Changing a nanobody's interface with a fibronectin type-III domain-containing protein

The target, a fibronectin type-III domain-containing protein, has this sequence: MCLLRPLLLPPGPPGAPGGVVVRDIGDTSVQLSWSRGFDNHSPIAKYTLQARTLPSGKPVNPANIEGNAETAQVLGLTPWTDYEFRVLASNILGTGEPSGPSSKIQTKEAGQSPGGAVVSGTDTSSP

The starting binder is a nanobody of 113 residues: EVQLVESGGGVVQPGGSLRLSCVASRIFISDSTMAWYRQTPGNQRDWLATINSNNQTGYADSVKGRFTVSRDNAKNTVYLQMNSLRPEDTALYYCRDAGYDYWGQGTLVTVSS

Structure prediction before any mutation:
């Protein structure tokens, strides 16, 4: 019996996500968006988000995001710090190559209020 | 394992100055982004200053003009020069390697009148 051979593209980890864009840049947080990569014949189960300080630093504070998401918030960043971000997709076969890095961004200084500063002696902010 | 060790804290009168040091071991800080924070009892840690590998710096408004962060890569050390100290600067001061998310143990600064 001759079975159909789908061997041209064997299953494997996903392709890299694309189009990583950073928005809503705060002092300790940003919003990321990305485009799905090729799932490589097995559904994407999750995305891993990574932040890296520039010019050097290891990826820190990874988060796992459901495989149907294309946006997420990154928290826990240091104010006044240059970052780049990347996204990795995983399916049941493993984790694929990471996206290209986002454009460099710099988080804001803490206590920058859009409507005006409220100076407090508490833990809310230092300006 | 990686350690950041702060020192230079102490008791000083208002208007006085202190220089804090943060010595790193088992990593080189030359390519790292380093930051200073402080904490008062019952409160979250407040960000004070950040220095990147190119010696560019940012400061919280509450310390801008009074505090200066610097680094000496040959000594693997980050400094916080604190001038014109006020009683509200009394806190436990922490050094952080933001790129690798390491923290020091803290050094206590008391500004008493």
């Amino acid at each position: 019996m001759c079975l159909l051979r789908p061997l041209l593209l064997p299953p494997g980890p996903p392709g890299a996500p694309g189009g990583v864009v950073v928005r809503d840049i705060g002092d300790t947080s940003v919003q990321l968006s990305w485009s799905r990569g090729f799932d490589n014949h097995s559904p994407i189960a999750k995305y891993t988000l990574q932040a890296r300080t520039l010019p050097s630093g290891k990826p820190v504070n990874p988060a796992n995001i459901e495989g149907n998401a294309e946006t997420a918030q990154v928290l826990g960043l240091t104010p006044w710090t240059d970052y780049e971000f990347r996204v990795l997709a995983s399916n049941i076969l493993g984790t694929g190559e990471p996206s290209g890095p986002s454009s460099k961004i710099q988080t804001k200084e803490a206590g920058q209020s859009p409507g005006g500063a409220v100076v407090s002696g508490t833990d809310t902010s230092s300006p | 394992e990686v350690q950041l060790v702060e020192s230079g804290g102490g008791v000083v009168q208002p208007g006085g100055s202190l220089r804090l040091s943060c010595v790193a071991s088992r990593i080189f800080i030359s390519d790292s982004t380093m930051a200073w924070y402080r904490q008062t009892p019952g409160n979250q840690r407040d960000w004070l200053a950040t220095i990147n590998s190119n010696n560019q710096t940012g400061y919280a408004d509450s310390v801008k003009g009074r505090f200066t962060v610097s680094r000496d890569n040959a000594k693997n050390t980050v400094y916080l020069q604190m001038n014109s100290l006020r009683p509200e600067d009394t806190a436990l001061y922490y050094c952080r390697d933001a790129g690798y998310d390491y923290w020091g143990q803290g050094t206590l600064v008391t500004v008493s009148s």

The site consists of target strand residue T53 and the loop stretches L54 to K58, T78 to T81, and E109 to A110. The binder meets it with all three complementarity-determining regions (CDRs) and part of its framework. Numbering runs sequentially along each chain and follows no antibody scheme.

Every structure and outcome here is a computed prediction, and no binding has been measured. Each round makes a change to the best design so far, called the reference, which at first is the starting binder.

Round 1 makes the change G58N in CDR2, and the predicted consequence for complex formation is a large loss. Binder G58 only grazes target W80 and E109, and with asparagine there the binder cannot be placed reliably. A side chain may be hard to accommodate at this spot.

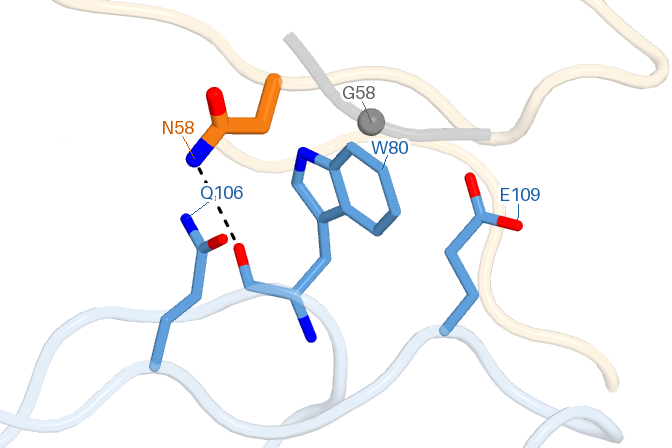
G58N near target W80, Q106 and E109, with the old side chain in gray, the new one in orange and target residues in blue. Here and below, any dashes link polar atoms that lie close in one sampled model; the description keeps to bonds found in a majority of the models.

Round 2 tries T33A in CDR1, which appears to impair predicted binding severely. Binder T33 rests against target T81, whereas the variant has no dependable binding position. Alanine lacks both the hydroxyl and the branch methyl of threonine, so either could matter.

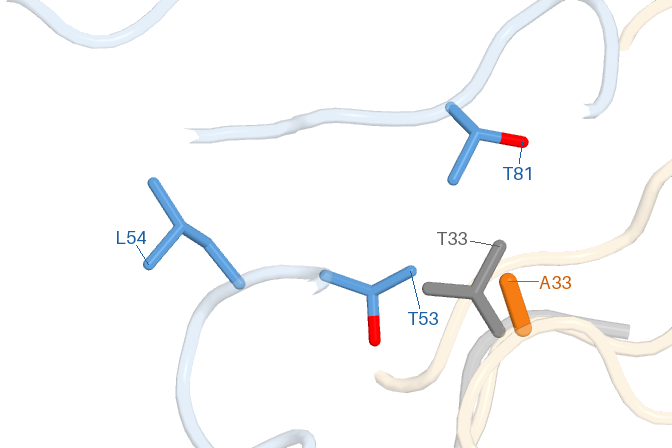
T33A with target T53, L54 and T81.

After T33S in round 3, the binder is expected to hold the target far more loosely than the reference does. Its placement is again uncertain. Serine keeps the hydroxyl, which suggests that threonine's nonpolar bulk is what supports the contact with target T81.

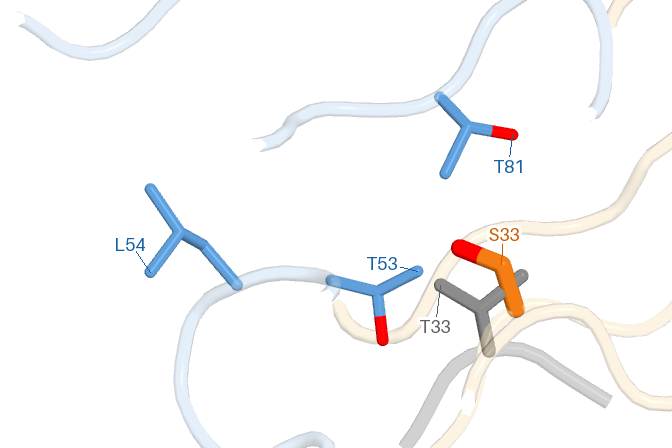
T33S with target T53, L54 and T81.

In round 4, the CDR3 change G99R makes predicted recognition of the target much poorer. Binder G99 brushes target T53, K58 and V60, but no trustworthy complex emerges with arginine. A long, positive side chain could crowd this surface or be repelled by K58.

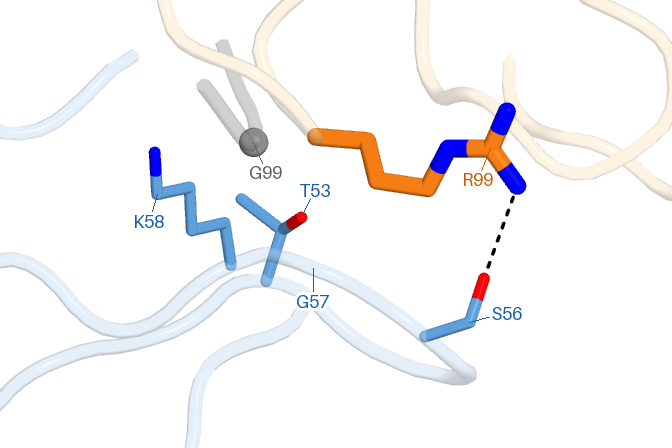
G99R with target T53, S56, G57 and K58.

The A98M variant of round 5, also in CDR3, falls far short of the reference in modelled binding. Binder A98 sits against target T78, while the methionine version finds no convincing fit. The space may be too shallow for it. The starting binder remains the reference.

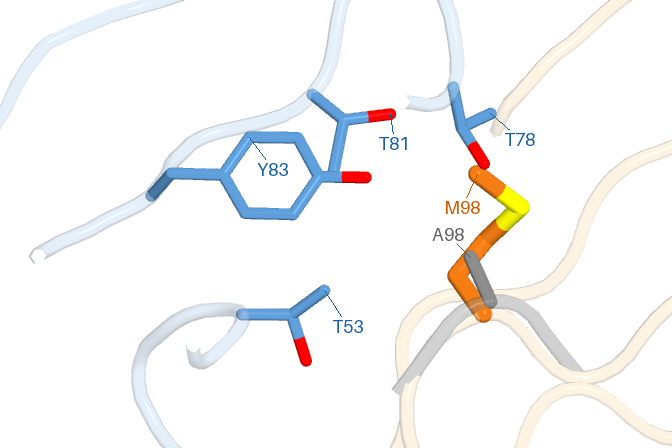
A98M laid onto the earlier design's pose, with target T53, T78, T81 and Y83.

Round 6 introduces Y59K in CDR2, and the computed effect on complex formation is a gain. Tyrosine and lysine make the same backbone hydrogen bond to target E109, so the contacts do not explain the difference. Charge might: E109 forms a salt bridge with binder K64 but also lies near the negative binder D61, and another lysine could offset that repulsion. Y59K is carried forward in the new reference.

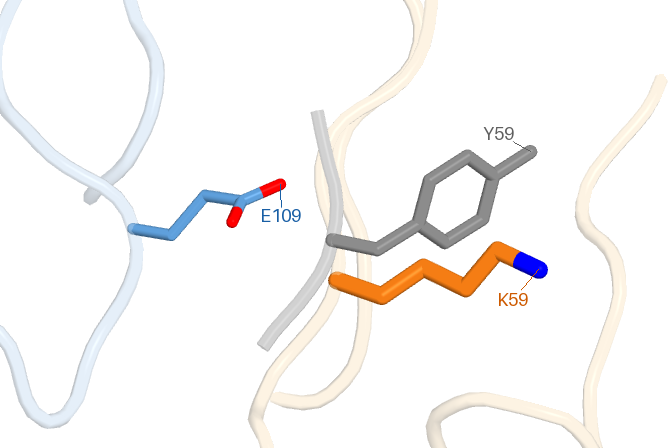
Y59K beside target E109.

Round 7 tests A98P, which appears to leave predicted binding about the same. Proline keeps alanine's contact with target T78 and also reaches T53. Its compact ring seems to fit where methionine does not, but the added contact brings no clear benefit, and A98 stays.

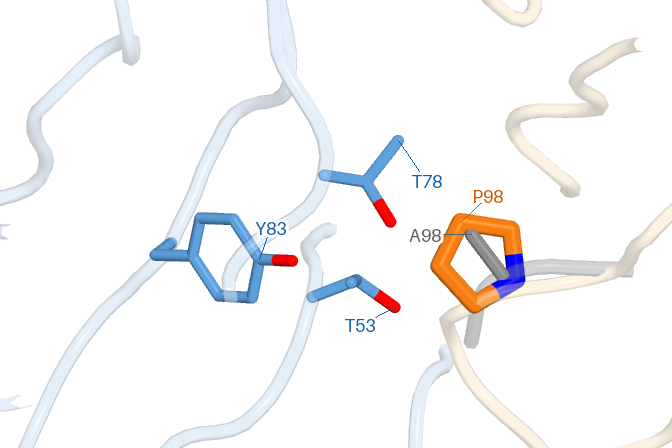
A98P with target T53, T78 and Y83.

With G99P in round 8, the binder is predicted to grip the target more loosely than the reference does. Glycine lies lightly against target T53, G57 and K58, whereas proline presses against T53 and V60. Despite this closer packing, proline restricts the backbone and removes its amide hydrogen, which may suit the loop poorly. G99 is retained.

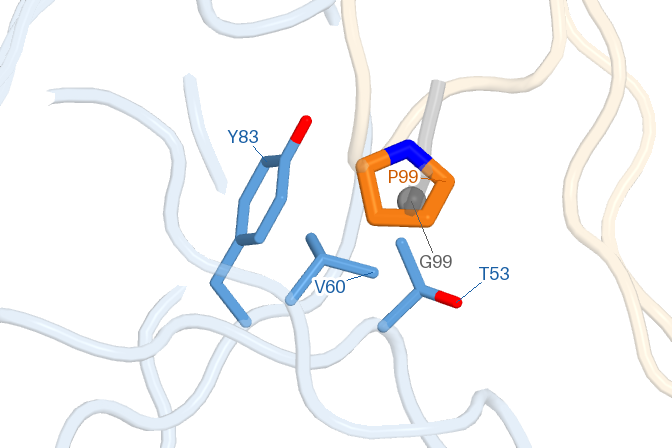
G99P with target T53, V60 and Y83, the old binder laid onto the new pose.

In round 9, the CDR2 change T57S gives better predicted recognition. The change removes a methyl group, yet threonine and serine both just skim target W80, so the contacts offer no explanation. T57S joins Y59K in the reference.

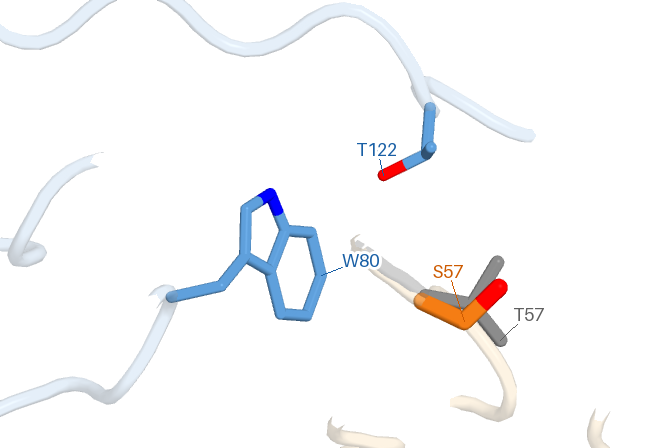
T57S with target W80 and T122, the old binder laid onto the new pose.

Round 10 brings A98L, whose computed binding underperforms the reference. Leucine touches target T81 as well as the T78 that alanine meets. Binder T33 gains a hydrogen bond to the backbone of target L54, and binder Y37 gains one to T78, but T33 loses its packing against T81. Leucine may be displacing a useful neighbour, and the new contacts evidently do not compensate. A98 stays.

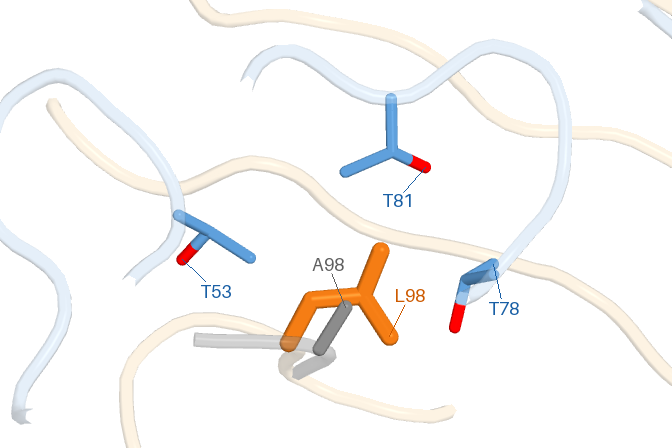
A98L with target T53, T78 and T81, the old binder laid onto the new pose.

Round 11 repeats G58N, now alongside K59 and S57, and the predicted result for complex formation is a loss. Where glycine makes only glancing contact, asparagine leans on target W80 and hydrogen bonds to E109. However, binder W47 loses its contact with W80, and binder K59 loses its backbone bond to E109. The new side chain seems to win these partners at the expense of existing interactions, so G58 is kept.

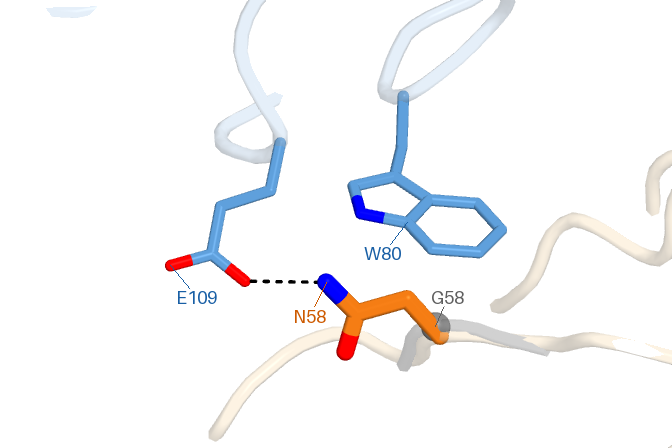
G58N with target W80 and E109, the old binder laid onto the new pose.

In round 12, G99W appears to weaken modelled binding greatly. In the current reference, binder G99 forms a backbone-to-backbone hydrogen bond with target K58, but the tryptophan variant cannot be positioned with confidence. Since arginine, proline and tryptophan all fare worse, glycine's small size and flexibility probably allow this close approach. The reference is unchanged.

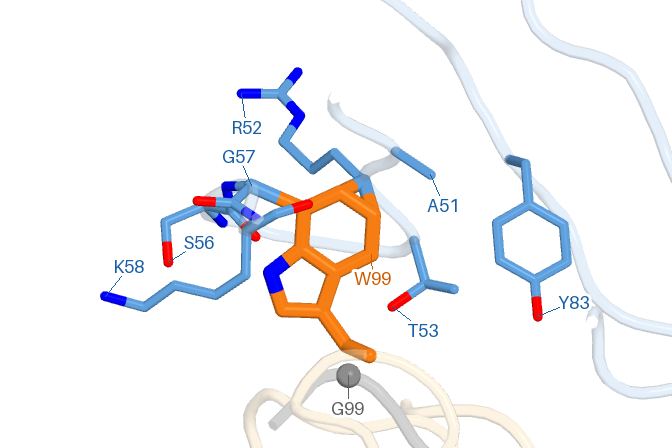
G99W with target T53, S56, G57, K58 and Y83.

After T33P in round 13, the binder is expected to hold the target more tightly than the reference does. Proline preserves threonine's contact with target T81 and extends it to T53. Nearby, binder D31 gains packing against target P55 and a backbone-to-backbone hydrogen bond with S56. The ring plausibly supplies nonpolar bulk while holding CDR1 in a suitable shape, and the hydroxyl seems dispensable. T33P enters the reference.

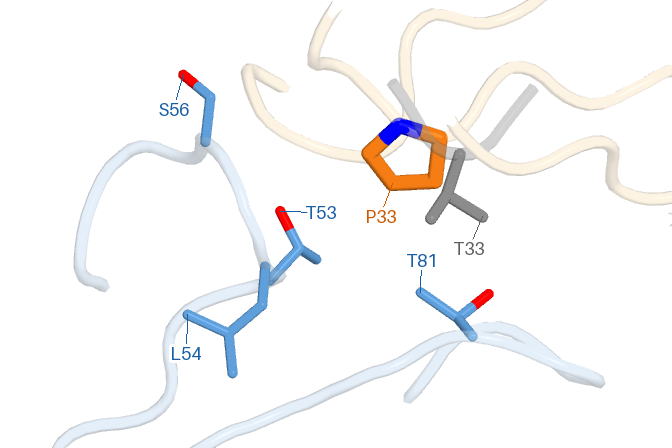
T33P with target T53, L54, S56 and T81.

With G58P in round 14, predicted recognition is far poorer. The faint contacts of glycine with target W80 and E109 give way to a complex too uncertain to interpret. Proline may intrude on these residues or force an unsuitable backbone shape on CDR2.

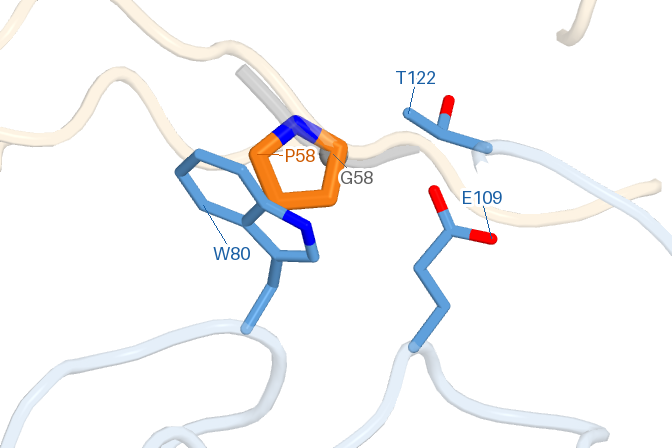
G58P laid onto the earlier design's pose, with target W80, E109 and T122.

The G58Y variant of round 15 trails the reference by a wide margin in computed binding. An aromatic ring might in principle stack on target W80, but no reliable arrangement is found. Polar, cyclic and aromatic replacements all do worse than glycine, consistent with there being little room for a side chain. G58 stays.

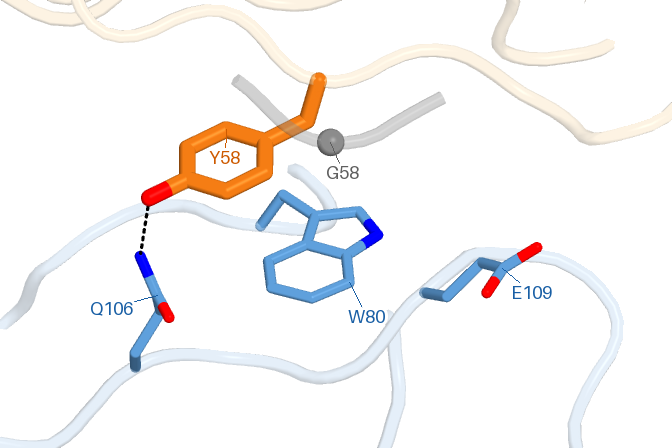
G58Y with target W80, Q106 and E109.

Round 16 makes P33A, and the expected consequence for complex formation is a large loss. Proline lies against target T53 and T81, whereas alanine scarcely reaches T81. Binder D31 loses its contact with target P55 and its backbone bond to S56, and binder Y100 loses a hydrogen bond to S56. Position 33 therefore seems to help seat both CDR1 and CDR3 against this target loop, and P33 is retained.

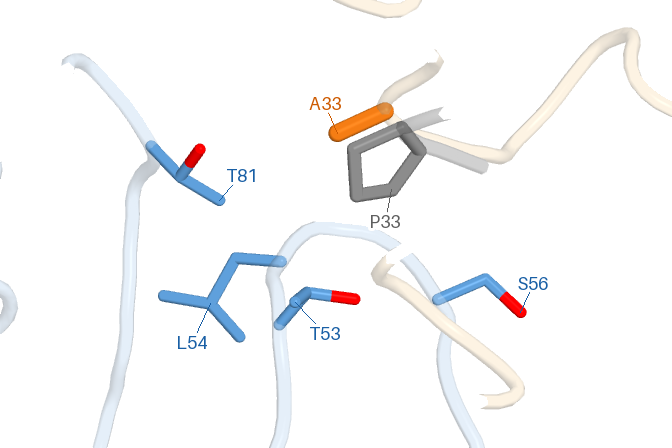
P33A with target T53, L54, S56 and T81.

The best design overall is the one from round 13, carrying T33P, T57S and Y59K. It is predicted to bind far better than the starting binder, and its interface is modelled with confidence.

Its sequence is: EVQLVESGGGVVQPGGSLRLSCVASRIFISDSPMAWYRQTPGNQRDWLATINSNNQSGKADSVKGRFTVSRDNAKNTVYLQMNSLRPEDTALYYCRDAGYDYWGQGTLVTVSS

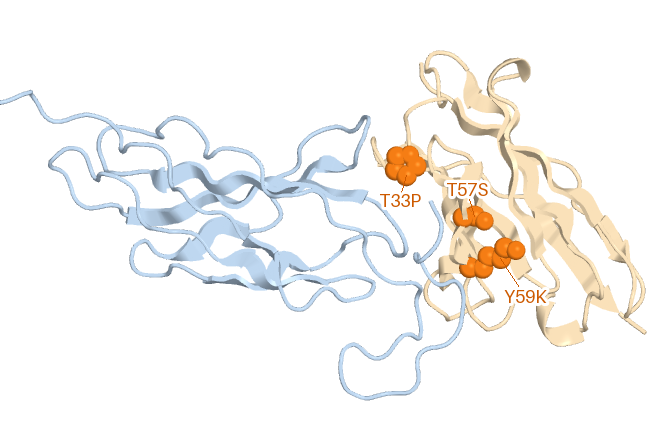
The whole final complex, with the target in pale blue, the binder in pale orange and side chains that differ from the start as orange spheres.

For this target, the predictions favor a compact side chain with nonpolar bulk at binder position 33, against target T53 and T81. Proline does best, threonine serves, and alanine and serine seem too small. They favor glycine at binder position 58, beside target W80 and E109, and at 99, where the backbone bonds to target K58. Position 98 suits alanine or proline against target T78. Lysine at 59 and serine at 57 are preferred to the starting residues, for less certain reasons.

The rest of the modelled interface rests on binder residues that are never varied here. W47 covers target P79, W80, E109 and A110, while T50, N52 and Q56 also meet W80, and T50 bonds to the backbone of P79. D31, S53 and Y100 line the target loop from P55 to K58, R96 bonds to target T78, and K64 pairs with target E109. The predictions favor preserving this arrangement and avoiding a smaller residue at 33, a long one at 98, or replacement of the glycines at 58 and 99, even when the new side chain makes contacts of its own.